Mutating a minibinder against 6-carboxy-5,6,7,8-tetrahydropterin synthase

A tryptophan, sharing a helix with lysines and isoleucines, is the most distinctive residue of the site considered here. The target is 6-carboxy-5,6,7,8-tetrahydropterin synthase from Alphaproteobacteria, possibly just one domain of it, and the binder is a helical protein of 85 residues. Every structure and binding change below is a computer's prediction, not an observation.

Target sequence: MLIYKDFTFDSAHVLEGYDKTHPYGRVHGHSFRARVWIKGNPESKNSMITDLGFIDKECENVKVLLDHNTLNNVDGLTNPTLEGLCIFIWKKLIIKFSDLNKIEVHRDQSGEGCIYHGPEKN

Starting binder: SKKSREELRDEAKAKAMKAIKKYGSEEDLYLFALYFKWALEAGLKSKQEKELLKAVKEKEMPKKTKKDLVDRIEYIGRIIEKKEQ

Folding the sequences together gives this model.
Amino acid sequence: MLIYKDFTFDSAHVLEGYDKTHPYGRVHGHSFRARVWIKGNPESKNSMITDLGFIDKECENVKVLLDHNTLNNVDGLTNPTLEGLCIFIWKKLIIKFSDLNKIEVHRDQSGEGCIYHGPEKN
Amino acid sequence: SKKSREELRDEAKAKAMKAIKKYGSEEDLYLFALYFKWALEAGLKSKQEKELLKAVKEKEMPKKTKKDLVDRIEYIGRIIEKKEQ
């Protein structure tokens, strides 16, 4: 069984090669939706370890790092791409959830998304 | 060559131990969490979990970070102990 929690964030990035005083130094804004998947088993006590309140709190802690922020300035976010956001969110949440299954990040208006299952074993 | 589930378990546990003994940054915490997850999936034993817990308790790290880790590992350790009985 998989449990999921969504959160949204509105983030921006600045075009490289222009300073803030240049007309082309504009901030490009994007709306994203992340989906965090936790593996649960109704027959195991692991499904009773992870409650939606705790998931919501930890998702909010990650959201605060991204929402209304310029992604160029987010520590640990090497590339402000869908893939980079997936990896960033994974790295933050795996610390809190040993049963983390996968991360999705979507730009719903463009119909684009990324799904990340964590690094491959071996 | 294919590794047995037991070999994967022991390897992941050793990598988790290395990450926590090296601990100096959030990257080491990430590596610990990842390898701990892999060890659990491969059937981490109660004795191995207790060894990891001891290493976390003994490592110098920020107070809240240590508390959160210890609490999580202790809870999971109780589940492992029950399954082994």

The binder faces the target with its second and fourth helices. Each round mutates the best design so far, initially the starting binder, and is judged against it.

1. Problem: In the second helix, Lys37 lies against target Trp90, Ile94 and Ser98 and hydrogen-bonds to the backbone of Ser98 and Leu100, while Trp38 covers target Pro119, Glu120 and Lys121. In the fourth, Arg72 hydrogen-bonds to the backbone of target Lys96, and Tyr75 meets target Ile49. Can you check whether Lys37Asn + Trp38Glu + Arg72Tyr + Tyr75Ile gives the target a stronger partner? Solution: No, a far weaker one is predicted, with no reliable placement. Losing lysine's reach and tryptophan's broad ring may matter, but the mutations cannot be judged separately.

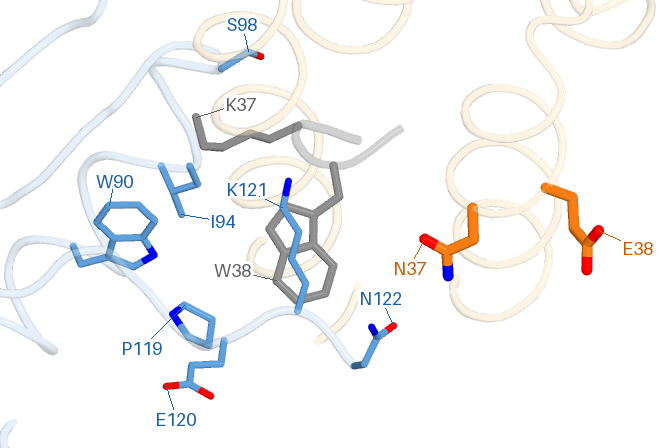
Trp38Glu and Lys37Asn are overlaid on the earlier pose near target Trp90, Ile94 and Pro119, with old side chains gray, new ones orange and target residues blue. These views use one predicted model apiece and draw its polar contacts as dashes; the text counts only contacts that most of the models share.

2. Problem: Binder Leu40 grazes target Ser98, and Tyr75 rests on target Ile49. Might Leu40Asn + Tyr75Glu be expected to bind more poorly? Solution: Yes, much poorer binding is expected, and the pose becomes uncertain. Both mutations replace largely nonpolar side chains with polar ones, possibly costing packing.

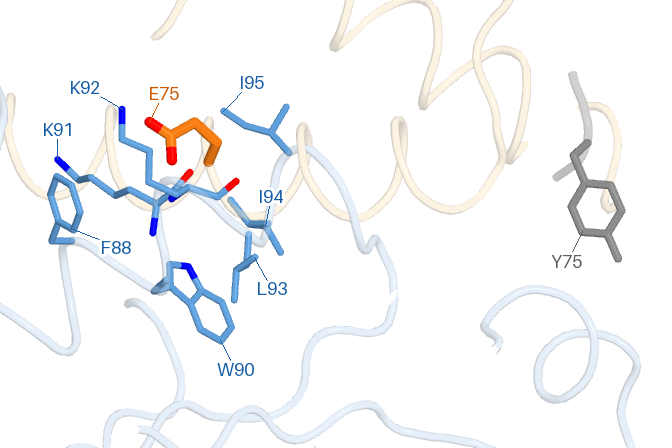
Tyr75Glu is overlaid on the earlier pose, with target Trp90, Lys91 and Ile94.

3. Problem: Binder Ala33 nestles against target Ile94 and Ile95, and Arg72 bonds to target Lys96. Do you think Ala33Gly + Arg72Met leaves the target bound more firmly? Solution: No, far less firmly in the prediction, which finds no dependable pose. Glycine removes a methyl group and tends to loosen helices, making it a plausible suspect.

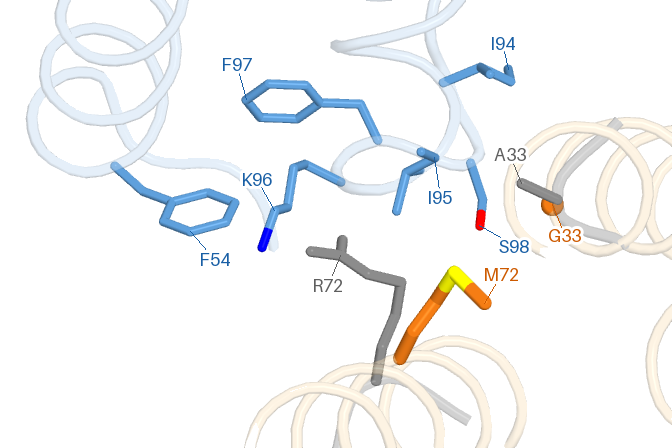
Arg72Met and Ala33Gly are overlaid on the earlier pose near target Ile94, Ile95 and Lys96.

4. Problem: Binder Glu27, in the second helix, forms a salt bridge with target Lys91, while Glu11, in the first, makes no lasting contact. Say we engineer Glu11Ile + Glu27Arg: gain, loss, or no real change? Solution: A large predicted loss, without a trustworthy pose. Arginine would set one positive charge against another, a likely cause, though Glu11Ile may contribute.

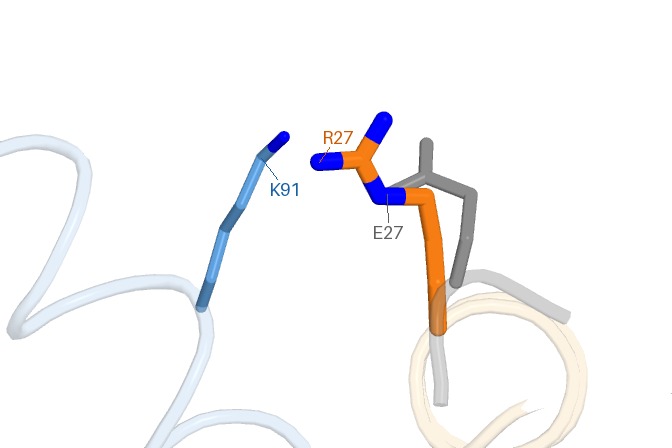
Glu27Arg is overlaid on the earlier pose beside target Lys91.

5. Problem: Binder Glu49 in the third helix and Lys63 and Glu74 in the fourth lack steady target contacts, while Arg72 holds target Lys96. Would Glu49Val + Lys63Glu + Arg72Met + Glu74Lys make the binder better? Solution: Probably not; predicted binding looks about the same, and the starting binder stays. Met72 gives up the hydrogen bond and only skims target Ile94 through Ser98. Binder Phe36 gains contact with target Ser98, and binder Lys83 pairs with target Glu43, perhaps compensating.

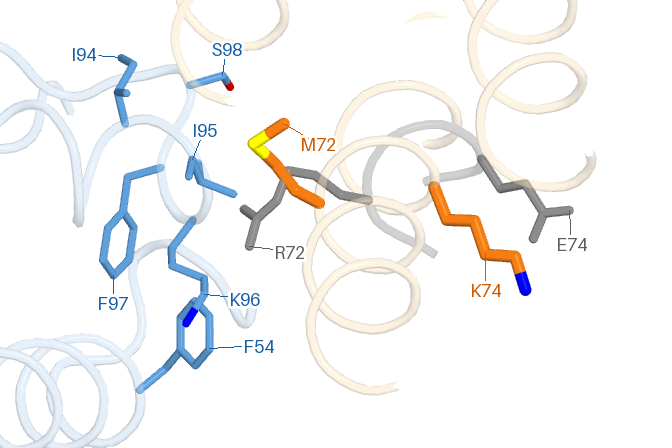
Arg72Met and Glu74Lys appear with target Phe54 and Ile94 through Ser98.

6. Problem: Binder Leu40 brushes target Ser98, Arg72 bonds to target Lys96, and the fourth helix's Ile79 touches target Ile49; nearby Gly77 has no regular partner. What's the verdict on Leu40Val + Arg72Met + Gly77Ala + Ile79Thr? Solution: Unfavourable, with far weaker predicted binding and no settled pose. Met72 was tolerated in round 5, so the accompanying mutations may be responsible; valine and threonine both shrink nonpolar side chains and suit helices less well.

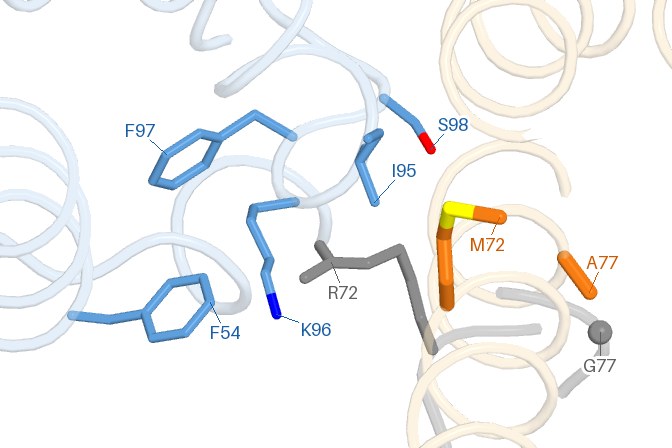
Arg72Met and Gly77Ala are overlaid on the earlier pose near target Lys96, Phe97 and Ser98.

7. Problem: Binder Arg72 leans on target Lys96 and bonds to its backbone, while Ile76, a turn along, just reaches target Ser98. Could you check whether Arg72Leu + Ile76Gln makes a stronger partner? Solution: Yes, a stronger one is predicted, and both mutations are carried forward. Leu72 settles against target Ile95, Lys96, Phe97 and Ser98, and Gln76 touches and hydrogen-bonds to Ser98. Binder Leu34 and Phe36 also gain contacts, with target Ile94 and Ser98 respectively. Leucine plausibly suits the nonpolar patch and glutamine the serine, though the credit cannot be divided.

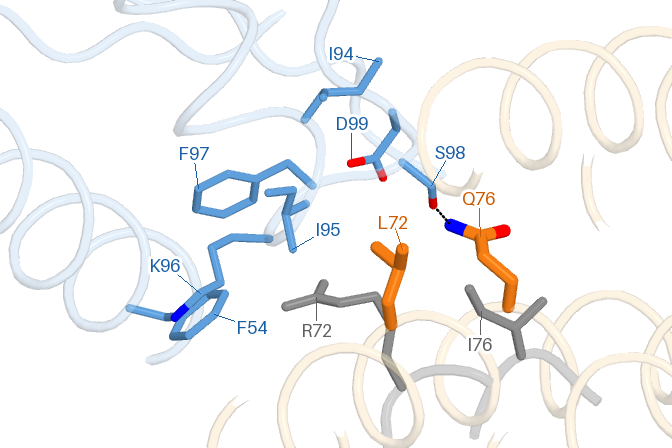
Arg72Leu and Ile76Gln appear with target Ile95, Lys96, Phe97 and Ser98.

8. Problem: Binder Glu26, in the second helix, forms a salt bridge with target Lys92, and Leu72 covers target Ile95 through Ser98. Might Glu26Lys + Leu72Thr bind more poorly? Solution: Yes, far poorer binding is expected, with no credible placement. Lysine could repel target Lys92, and the small, polar threonine would cover less of the patch.

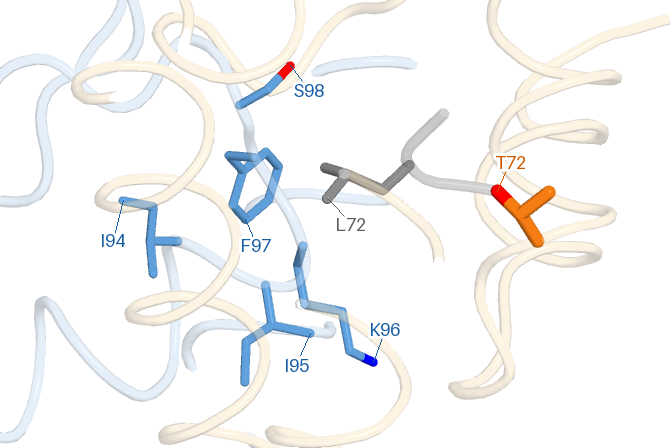
Leu72Thr is overlaid on the earlier pose near target Ile94 through Ser98.

9. Problem: Binder Trp38 spans target Pro119 through Lys121, while Tyr75 now only brushes target Asn41, Ser44, Asn46 and Asp99. I'm curious: does Trp38Lys + Tyr75Leu hold the target more firmly? Solution: No, much less firmly according to the model, and the pose is unreliable. As in round 1, both aromatic rings go together; the tryptophan's broad contact seems the likelier loss.

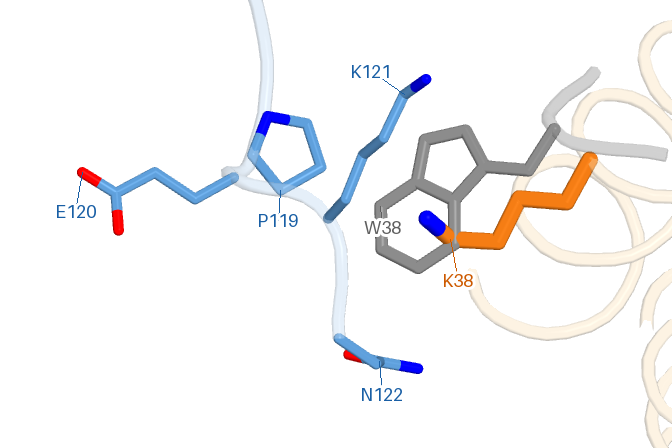
Trp38Lys appears with target Pro119, Glu120, Lys121 and Asn122.

10. Problem: Binder Tyr75 has only those light contacts with target Asn41, Ser44, Asn46 and Asp99. Say we introduce Tyr75Lys alone: gain, loss, or no real change? Solution: A large computed loss, leaving the placement in doubt. Such faint contacts do not explain why this design is so sensitive.

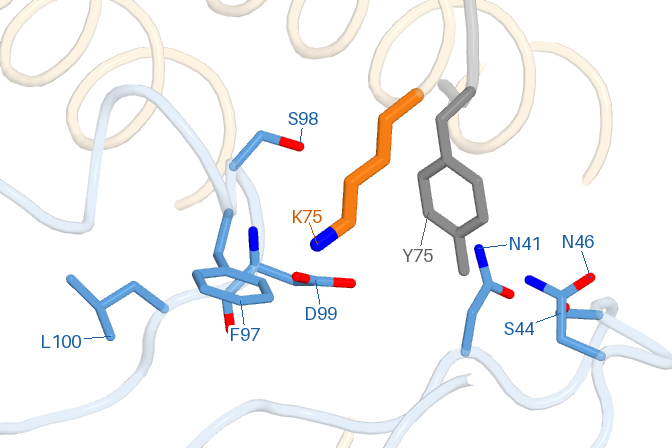
Tyr75Lys is overlaid on the earlier pose near target Asn41, Ser44, Asn46 and Asp99.

11. Problem: Binder Glu58, in the third helix, keeps no steady contact with the target. Would Glu58Lys make the binder better? Solution: Probably not; predicted binding looks far worse, and no pose is convincing. Contacts offer no explanation, though added positive charge might disfavour a lysine-rich site or disturb the binder's own fold.

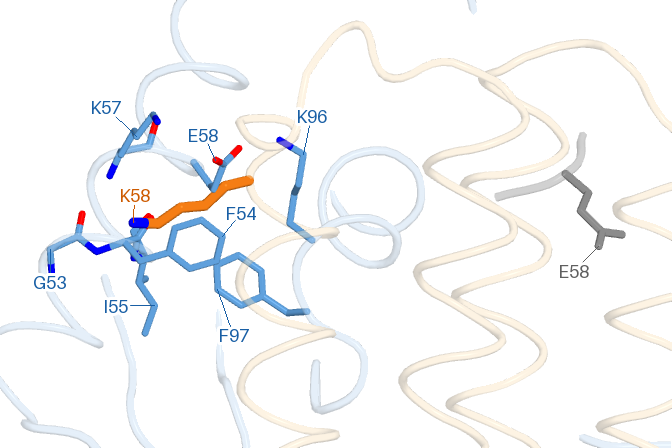
Glu58Lys is overlaid on the earlier pose, with target Phe54, Lys57 and Lys96.

12. Problem: Binder Lys21 in the first helix, Glu49 in the third, Met61 in a loop and Val70 in the fourth all lack persistent target contacts. What's the verdict on Lys21Arg + Glu49Val + Met61Val + Val70Ile? Solution: Favourable: predicted binding improves, and all are carried forward. None of the new side chains engages the target steadily. Binder Leu69 gains contact with target Ile95, while Gln76's hydrogen bond and the Leu34 and Phe36 contacts gained in round 7 disappear. The contacts do not explain the improvement; a shift in the binder's helices is one possibility.

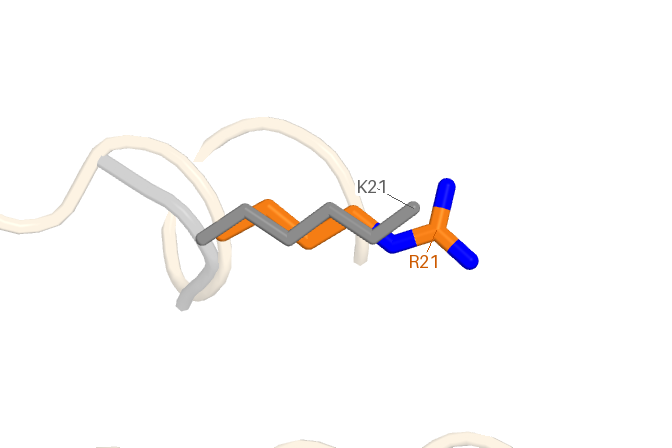
Lys21Arg is shown, with no target residue close enough to draw.

13. Problem: Binder Ala33 still sits against target Ile94 and Ile95. Can you check whether Ala33Ser gives the target a stronger partner? Solution: No, a weaker one is predicted. Ser33 touches the same isoleucines, but binder Leu69 loses target Ile95, and Gln76 trades packing against target Ser98 for a hydrogen bond. A hydroxyl probably fits this greasy spot less well than a plain methyl group.

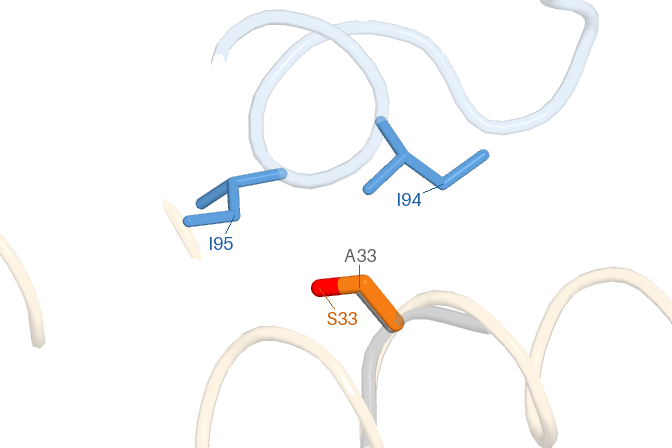
Ala33Ser appears with target Ile94 and Ile95.

14. Problem: Binder Leu72 now rests against target Phe97 and Ser98. Might Leu72Arg, restoring the original residue, bind more poorly? Solution: Yes, much poorer binding is expected. Arginine recovers its hydrogen bond to the backbone of target Lys96 but loses leucine's packing. This lone mutation suggests that nonpolar contact is worth more here than that bond.

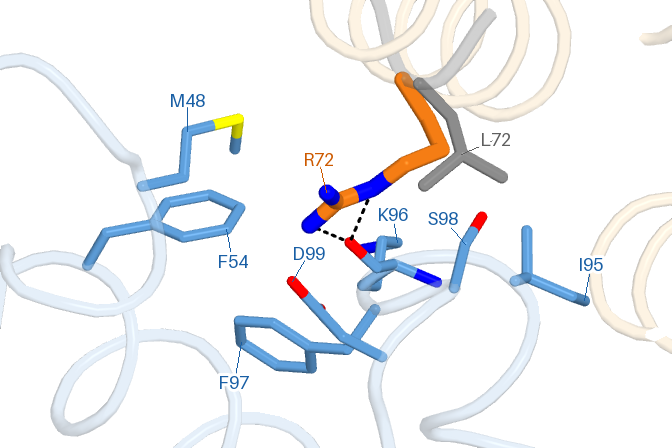
Leu72Arg appears with target Ile95, Lys96, Phe97 and Ser98.

15. Problem: Binder Leu34, in the second helix, meets target Pro119; Leu72 meets target Phe97 and Ser98; Tyr75 is back against target Ile49; and Ala55, in the third helix, has no steady partner. Do you suppose Leu34Tyr + Ala55Ile + Leu72Met + Tyr75Leu binds more firmly? Solution: No, far less firmly in the model, with no secure pose. Bulkier residues at 34 and 55 might crowd the interface or fold, but no single cause is isolated.

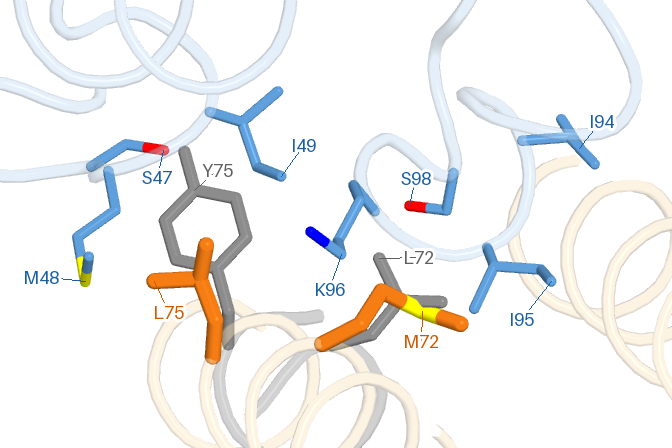
Leu72Met and Tyr75Leu appear with target Ile49, Ile95, Lys96 and Ser98.

16. Problem: Binder Asp68, in the fourth helix, forms a salt bridge with target Lys96, and Leu72 touches target Phe97 and Ser98. Say we build Asp68Asn + Leu72Met: gain, loss, or no real change? Solution: A predicted loss. Met72 keeps leucine's partners, but neutral Asn68 merely grazes target Ile95 and Lys96. At target Ser98, binder Phe36 gains contact and Gln76 swaps packing for a hydrogen bond. The missing salt bridge is a likely cost, although methionine may share the blame.

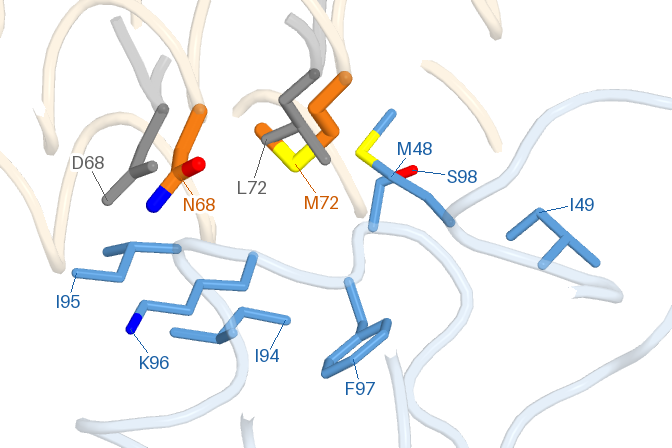
Leu72Met and Asp68Asn appear with target Ile95, Lys96, Phe97 and Ser98.

17. Problem: Binder Ala33 touches target Ile94 and Ile95, and Leu69, in the fourth helix, also reaches Ile95. Would Ala33Gln + Leu69Val improve the binder? Solution: Probably not; predicted binding looks much worse, and the pose is unresolved. Glutamine may be too large and polar for alanine's place, and valine may fall short of Ile95.

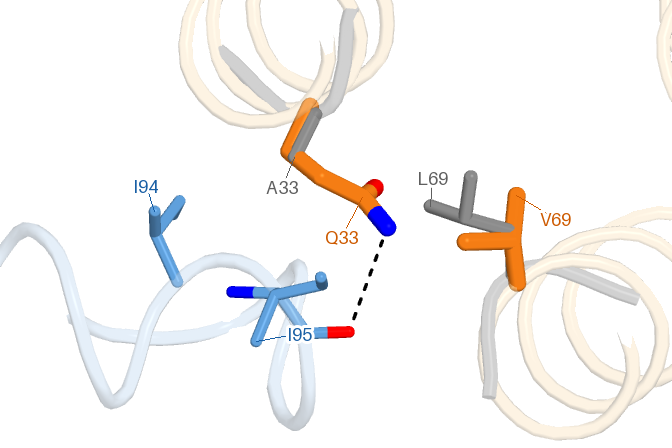
Ala33Gln and Leu69Val appear with target Ile94 and Ile95.

18. Problem: Binder Tyr75 lies against target Ile49. What's the verdict on Tyr75Lys in the present best design so far? Solution: Favourable: predicted binding improves, and the mutation is kept. Lys75 lightly touches target Asp51, Leu72 adds contact with target Lys96, and binder Leu69 leaves target Ile95. Attraction to the aspartate may help, but no salt bridge appears. The same mutation fared badly in round 10, so its effect evidently depends on the mutations from round 12.

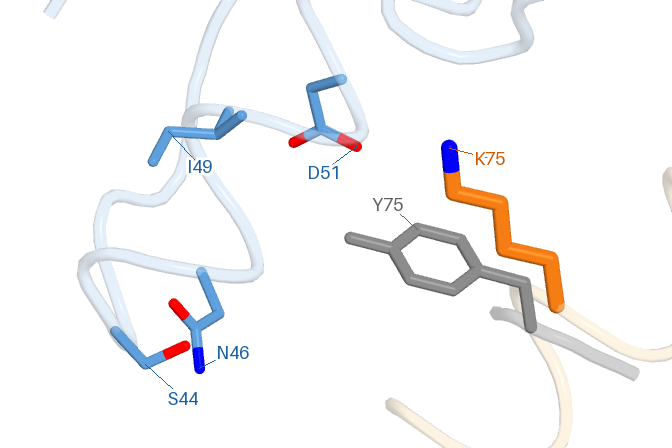
Tyr75Lys appears with target Ser44, Asn46, Ile49 and Asp51.

19. Problem: Binder Leu72 contacts target Ile95, Lys96 and Phe97, while Lys13, in the first helix, has no lasting partner. Could you check whether Lys13Phe + Leu72Met makes a stronger partner? Solution: No, a weaker one is predicted. Met72 keeps those contacts and adds target Ser98, binder Leu69 regains target Ile95, and Gln76 again exchanges packing for a hydrogen bond to Ser98. Phe13 stays out of the interface. The contacts leave the decline unexplained, and either mutation could be responsible.

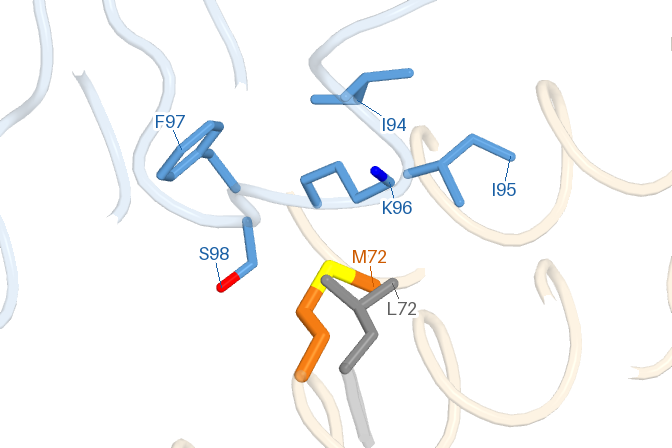
Leu72Met appears with target Ile94 through Ser98.

The best design overall comes from round 18 and carries Lys21Arg + Glu49Val + Met61Val + Val70Ile + Arg72Leu + Tyr75Lys + Ile76Gln. It is predicted to bind far better than the starting binder, with a confidently modelled interface.

Final binder: SKKSREELRDEAKAKAMKAIRKYGSEEDLYLFALYFKWALEAGLKSKQVKELLKAVKEKEVPKKTKKDLIDLIEKQGRIIEKKEQ

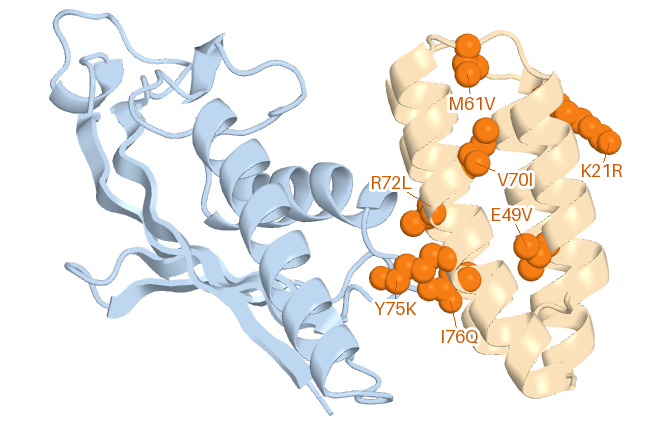
The final complex shows the target in pale blue and the binder in pale orange, with side chains changed from the start as orange spheres.

What does this target want? On the binder's second helix, the predictions favor small, nonpolar Ala33 against target Ile94 and Ile95. They retain Tyr30 against target Lys91 and Ile94, Leu34 and the broad ring of Trp38 at target Pro119, and Lys37 reaching past target Trp90 to the backbone of Ser98 and Leu100. Binder Glu27, Glu41 and Asp68 supply negative charges for target Lys91, Lys121 and Lys96 respectively. Apart from Ala33, these residues are never mutated alone, so their individual worth is less certain.

On the fourth helix, the predictions favor leucine at 72 against target Ile95, Lys96 and Phe97, accompanied by Gln76 at target Ser98. Lysine at 75 is favored only after the mutations of round 12. They argue against polar residues at 33, arginine at 72, lysine at 58 and, more tentatively, removing Trp38 or the acids that face the target's lysines.